The target was small ribosomal subunit protein bS6 from Eubacteriales, possibly just one domain of it: MNKYELVYVLSTTQGDEAVAAASEKVQALVASKGTVTNVEEWGRRKLAYEIRDEKEGFYVVVNFEAAADAPYEIDRILKINEDVLRYLLIRKDN

The starting binder was a nanobody: QVQLQESGGGSVQPGGSLTLSCAASGYIFGTASLGWFRQAPGKENEGVAAISWNGGSTTYADSVKGRFTISRDNAKDTVYLRMNSLKPEDTAIYYCASEAFNEEDGFTFGYWGQGTQVTVSS

Computed backbone of the complex, before any changes:
């Protein structure tokens, strides 16, 4: 089991309820592949640059533990999630 | 653990070319933006080139635009800097960098290699 951190940025154009639903889906995905150890919602923040013509995103940080193949599956699924503007997935243990 | 290792540095004459490589490990490589920075003797660290996490956007310092090309190969977990038409002022230690996330700064370059020396002189 390895320790990971996933930061994801959600589109905010569909309103607060859509953001919450999208965040729940991402968290459920992570929980289906490993054990969530921490979730921090950073809320709405300006992007340093536009992504898909959006200047703002909803930031969430999820720490989790999982087997080595789990982050590749999470990456594969997040790549096609239209609510996710971008994400960063990093292994945190040494 | 995120680890970055540069290679490909060396000495060349003005007008010459070099290609730097940076091998990355310890994370999902294709989710991070990557960059090259350099520090010349007695000068501050400056950004040279960056390539976005989605591979669709590149940026360059004005001093290198048209001469340097950044690229990435996610299958090999490697980022490259192709440097053409090198000038003495390009002499520096070149560092590879990868995005990290922190509370204060958000997405920023936070993982760094040890650097590789590039020297351009007659």
């Amino acid at each position: 089991m390895n320790k990971y951190e996933l930061v994801y940025v959600l589109s905010t154009t569909q309103g607060d309820e859509a953001v919450a639903a999208a965040s729940e889906k991402v968290q459920a995905l992570v929980a289906s592949k490993g054990t969530v150890t921490n979730v921090e919602e950073w809320g709405r923040r300006k992007l340093a640059y536009e992504i898909r013509d959006e200047k703002e995103g909803f930031y969430v940080v999820v720490n989790f533990e999982a087997a080595a193949d789990a982050p590749y599956e999470i990456d594969r699924i997040l790549k096609i999630n239209e609510d996710v503007l971008r994400y960063l997935l990093i292994r945190k243990d040494n | 653990q995120v680890q970055l290792q540069e290679s490909g540095g060396g000495s060349v004459q003005p007008g010459g070319s070099l290609t730097l490589s940076c091998a990355a490990s310890g994370y999902i490589f294709g989710t991070a933006s990557l960059g090259w920075f350099r520090q010349a003797p007695g000068k501050e660290n400056e950004g040279v080139a960056a390539i976005s996490w989605n591979g669709g956007s590149t940026t360059y310092a004005d001093s290198v635009k048209g001469r340097f090309t950044i690229s990435r190969d996610n299958a090999k977990d490697t980022v490259y800097l192709r440097m053409n038409s090198l000038k003495p002022e390009d002499t520096a230690i070149y560092y590879c960098a990868s995005e990290a996330f922190n509370e204060e700064d958000g997405f920023t370059f936070g993982y760094w290699g040890q650097g590789t020396q590039v020297t351009v002189s007659s």

The site lay mostly across the target's strands, where hydrophobic residues such as V7, V9, W42, Y59, L88 and I90 mixed with charged ones such as R45 and R86. Helical residues, including P71, Y72 and D75, and loop residues, including Y49 and I51, completed it. Numbering is sequential along each chain, without an antibody scheme. All structures and outcomes here came from computation, not from experiment. Each mutant was built on the running best and compared with it.

The first mutant, E to W at position 99, was predicted to bind far worse and was dropped. In the binder's CDR3, E99 had formed a salt bridge with the target's R86. Tryptophan is bulky and uncharged, so it could not replace that pairing, and the mutant had no reliable placement on the target.

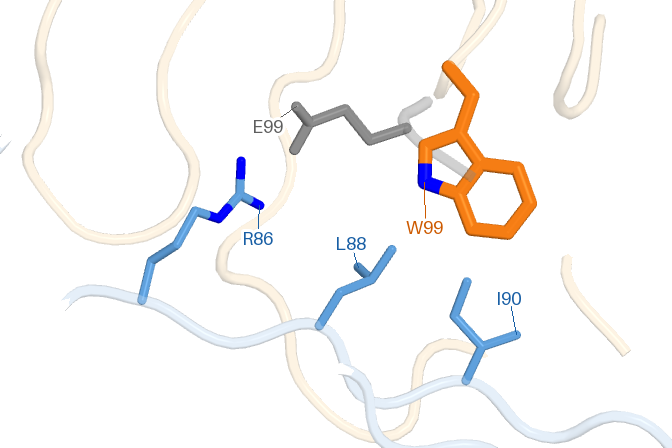
E to W at position 99 near target R86, L88 and I90, overlaid on the earlier pose, with the old side chain gray, the new one orange and target residues blue. The close-ups each come from a single predicted structure, whose polar contacts are dashed; the discussion ignores those that don't recur across predictions.

Given G to H at position 30, the binder was expected to bind better, and this became the running best. The CDR1 glycine had made no steady contact. Histidine rested against the target's D75 and hydrogen-bonded to it, suggesting that a side chain able to donate a hydrogen bond suited this acidic spot.

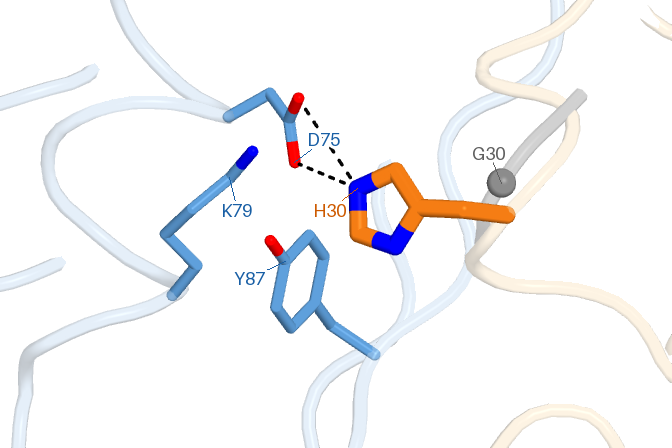
G to H at position 30, with target D75, K79 and Y87.

Y to D at position 111 sharply weakened predicted affinity. The CDR3 tyrosine had lain against the target's I90, and with aspartate no convincing complex emerged. A short, charged side chain was probably a poor substitute for a ring on that hydrophobic surface.

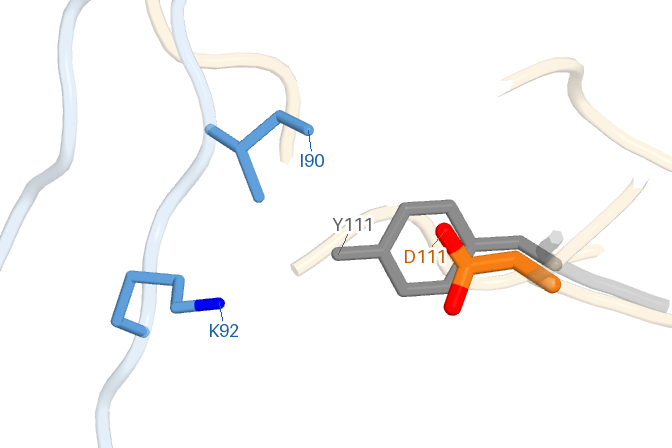
Y to D at position 111, overlaid on the earlier pose, with target I90 and K92.

The mutant with E to N at position 99 was dropped, with far worse modelled binding and no dependable pose. Asparagine is polar but neutral, and shorter than glutamate. Since both a large replacement and a small one had fared badly, the likely common cause was losing the salt bridge to the target's R86.

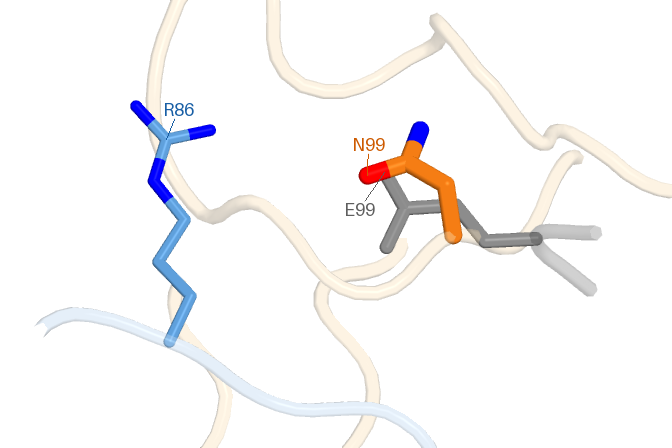
E to N at position 99, with target R86.

With I to L at position 28 and T to W at position 31, the binder was expected to bind far worse. In CDR1, I28 had nestled against the target's P71, Y72, D75 and L89, while T31 had touched target Y87 and L88 and made a backbone hydrogen bond to R86. The mutant could not be placed with confidence. Tryptophan may have crowded the site, but the two mutations were not tested separately.

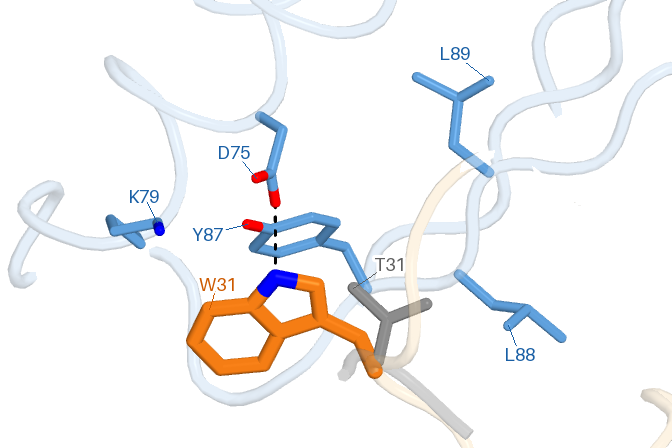
T to W at position 31, with target D75, K79, Y87, L88 and L89.

I to M at position 28 weakened predicted affinity. Methionine touched the same target residues, P71, Y72, D75 and L89, and kept the backbone-to-backbone hydrogen bond with L89, so the contacts alone did not explain the loss. Perhaps the stiffer, branched isoleucine fitted more snugly.

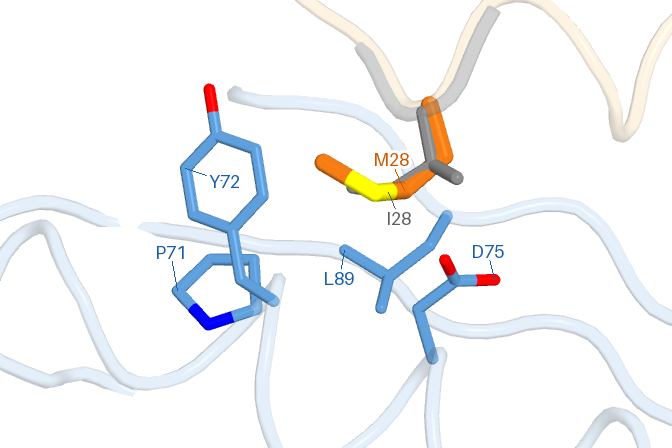
I to M at position 28, with target P71, Y72, D75 and L89.

The mutant with T to S at position 31 was predicted to bind worse and was set aside. Serine kept the backbone hydrogen bond to the target's R86 and the contact with Y87, but no longer reached L88. Threonine's extra methyl group apparently mattered, and a new backbone hydrogen bond from binder E103 to target R45 did not make up the difference.

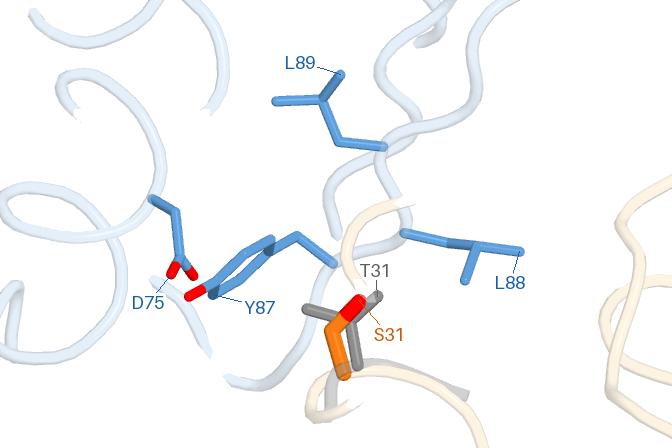
T to S at position 31, with target D75, Y87, L88 and L89.

Given F to N at position 107, the binder was expected to bind far worse. This CDR3 phenylalanine had sat among the target's V7, V9, Y59, R86 and L88, whereas asparagine found no lasting partner. The pose shifted, too: CDR1 picked up other contacts, but binder G26 lost its backbone bond to target R91. The ring seemed to have anchored the whole arrangement in a largely hydrophobic patch.

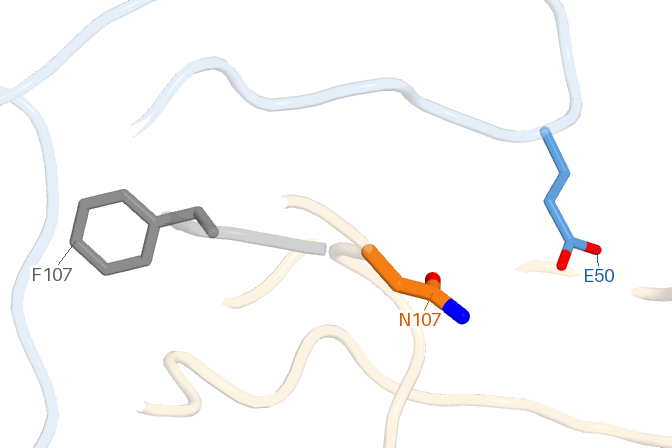
F to N at position 107, with target E50 and the old binder overlaid on the new pose.

H to S at position 30, together with E to P at position 103, lowered predicted affinity. Serine only grazed the target's D75, giving up histidine's hydrogen bond. In CDR3, proline kept glutamate's contact with target W42 and added a backbone hydrogen bond to R45. Losing histidine was a plausible cause, given its earlier benefit, though proline's share remained unknown.

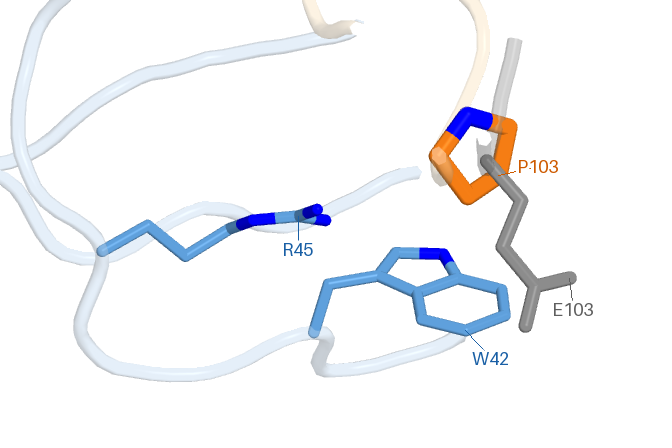
E to P at position 103, with target W42 and R45.

The mutant with I to A at position 28 was dropped for far worse computed binding. Alanine still touched the target's L89 and held the backbone bond to it, but fell short of P71, Y72 and D75. Since methionine had reached those residues and cost less, filling this space between helix and strand appeared important.

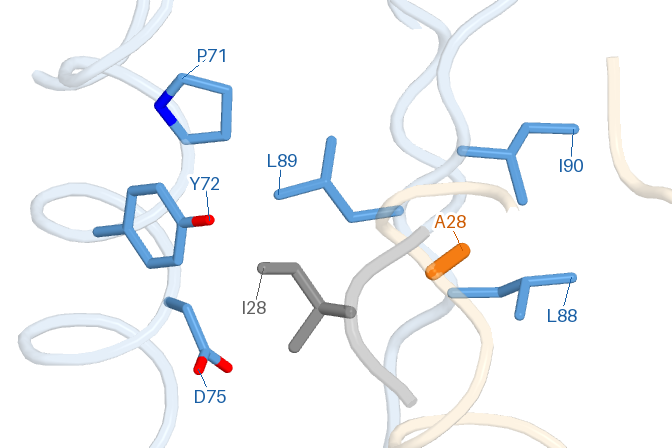
I to A at position 28, with target P71, Y72, D75, L88, L89 and I90.

With E to M at position 103, the binder was expected to bind about the same, so the running best stood. Methionine leaned on the target's W42 just as glutamate had. That contact apparently needed no negative charge and gained nothing from a more hydrophobic side chain.

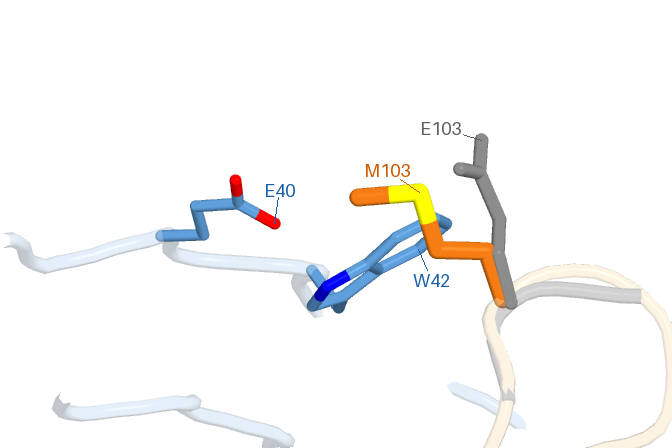
E to M at position 103, with target E40 and W42.

A to Y at position 32 greatly weakened predicted affinity. The CDR1 alanine had only brushed the target's R86 and L88. Tyrosine pressed against L88, but binder T31 lost its own contact there, and binder Y111 lost target I90. Although binder E103 gained a backbone bond to target R45, the large ring seemed to have displaced useful neighbors.

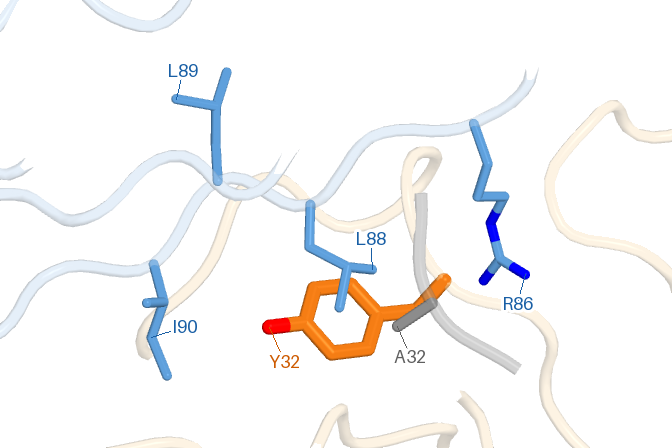
A to Y at position 32, with target R86, L88, L89 and I90.

The mutant with E to F at position 103 and F to W at position 107 was rejected, with far worse modelled binding. Binder F103 stayed on the target's W42 and made a backbone bond to R45. Binder W107 gained a hydrogen bond to target Y59 but lost V9, while binder F101 came away from target V61. The larger ring may have upset the hydrophobic packing, but neither mutation could be blamed alone.

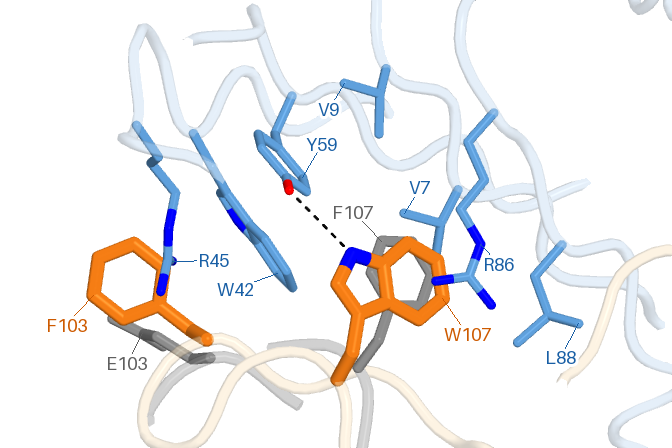
F to W at position 107 and E to F at position 103, with target V7, V9, W42, R45, Y59, R86 and L88.

Given E to K at position 103, the binder was expected to bind better, and this became the running best. Lysine kept the contact with the target's W42 and added a backbone hydrogen bond to R45, while binder V2 lost touch with target I90. Lysine's long chain can lie well against an aromatic ring, but the contacts did not settle the reason for the gain: the same R45 bond had appeared in mutants that fared worse.

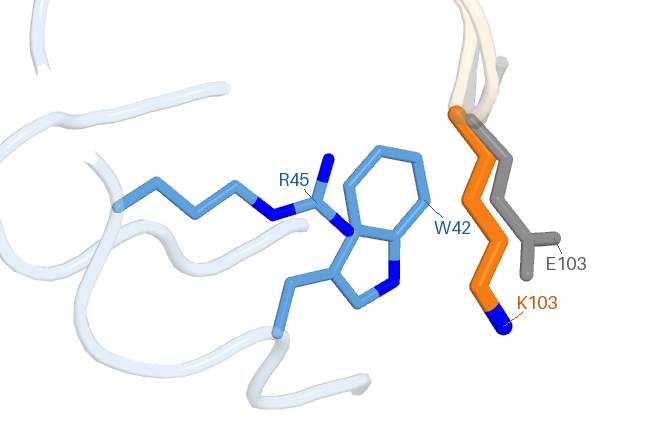
E to K at position 103, with target W42 and R45.

W to I at position 53, combined with Y to I at position 111, cut predicted affinity steeply and left no trustworthy pose. In CDR2, W53 had hydrogen-bonded to the target's Y49 and rested on I51 and R86, while binder Y111 had covered target I90. Isoleucine offers neither a broad ring nor a side-chain hydrogen bond, so either mutation could have been responsible.

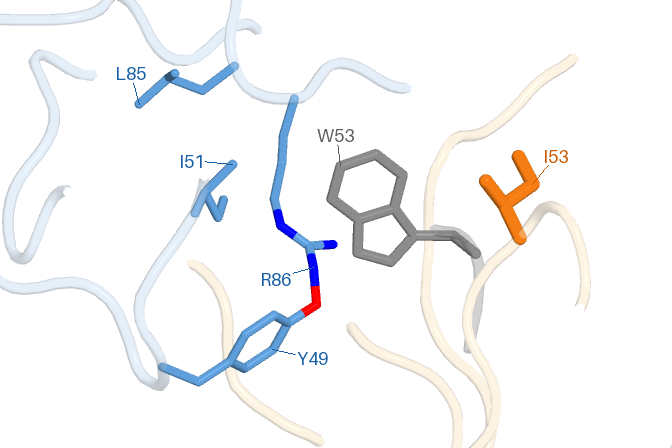
W to I at position 53, with target Y49, I51, L85 and R86.

The mutant with T to I at position 31 and N to I at position 102 was dropped, with far worse predicted binding and no settled placement. Binder T31 had sat against the target's R86, Y87 and L88, while N102 in CDR3 had merely skimmed target W42. Both mutations replaced a polar group with hydrocarbon, and their effects could not be separated.

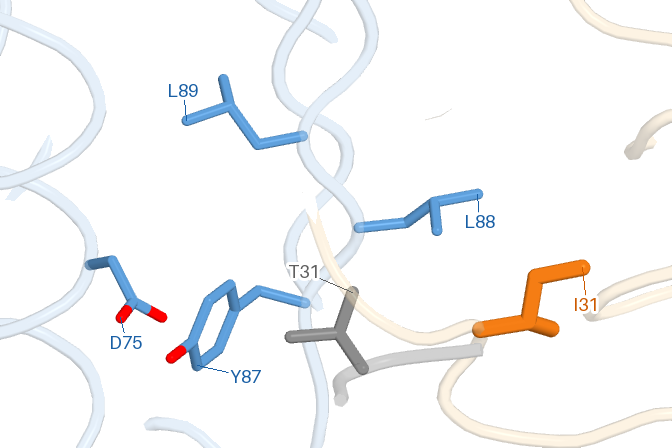
T to I at position 31, with target D75, Y87, L88 and L89.

With Y to W at position 27 and F to Y at position 107, the binder was expected to bind far worse, and its pose became uncertain. In CDR1, Y27 had rested on the target's I90, while binder F107 had filled the patch around target V7, V9 and Y59. Extra bulk at the first position or a buried hydroxyl at the second might have been the trouble.

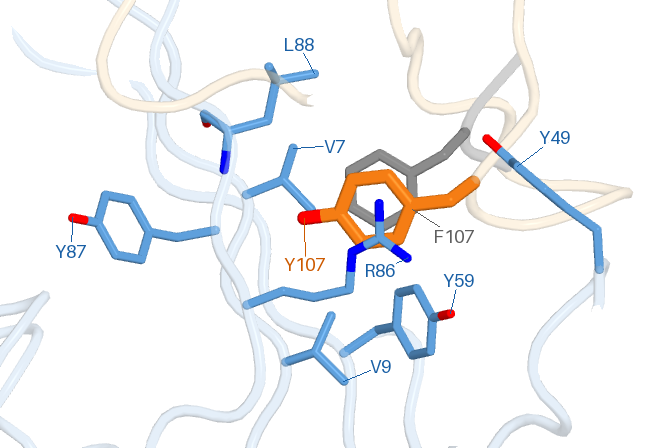
F to Y at position 107, with target V7, V9, Y49, Y59, R86, Y87 and L88.

Y to M at position 27, along with A to G at position 100, improved predicted affinity, and both were kept. Methionine only brushed the target's L89 and I90, where tyrosine had packed against I90. In CDR3, glycine lightly touched target L88 and I90, where alanine had grazed L88. Meanwhile binder V2 regained target I90. Trimming bulk may have let the loops settle, but the gain could only be credited to the pair.

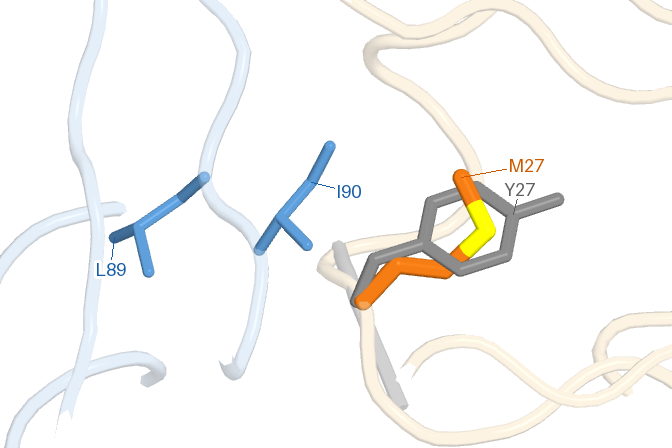
Y to M at position 27, with target L89 and I90.

That mutant was the overall best, carrying M27, H30, G100 and K103. It had a confidently modelled interface and was predicted to bind far better than the starting nanobody.

Its sequence was: QVQLQESGGGSVQPGGSLTLSCAASGMIFHTASLGWFRQAPGKENEGVAAISWNGGSTTYADSVKGRFTISRDNAKDTVYLRMNSLKPEDTAIYYCASEGFNKEDGFTFGYWGQGTQVTVSS

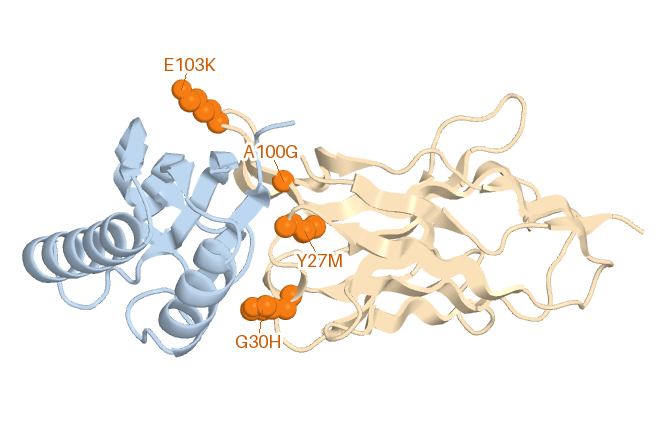
The final complex, with the target pale blue, the binder pale orange and side chains that differ from the start as orange spheres.

For this target, the predictions favored a binder that paired its backbone with the target's L89 and R91, through binder positions 28 and 26, and surrounded that pairing with well-fitted side chains. In CDR1, that meant isoleucine at 28 to fill the space by target P71 and Y72, histidine at 30 to bond with D75, and threonine at 31 to reach L88. In CDR3, it meant glutamate at 99 for target R86, phenylalanine at 107 for the patch around V7 and V9, and tyrosine at 111 over I90. Binder W53 and F101 supplied further aromatic contacts, though neither was tested alone. Position 103, beside target W42, was more tolerant and did best with lysine, while methionine at 27 and glycine at 100 were favored together.

The predictions argued against removing the acid at binder position 99, shrinking 28 or 31, putting small polar residues at 107 or 111, and forcing a large ring into 32. Every mutant that introduced a larger aromatic residue in place of an existing side chain fared far worse, although several carried a second mutation. Close fit appeared to matter more than sheer size.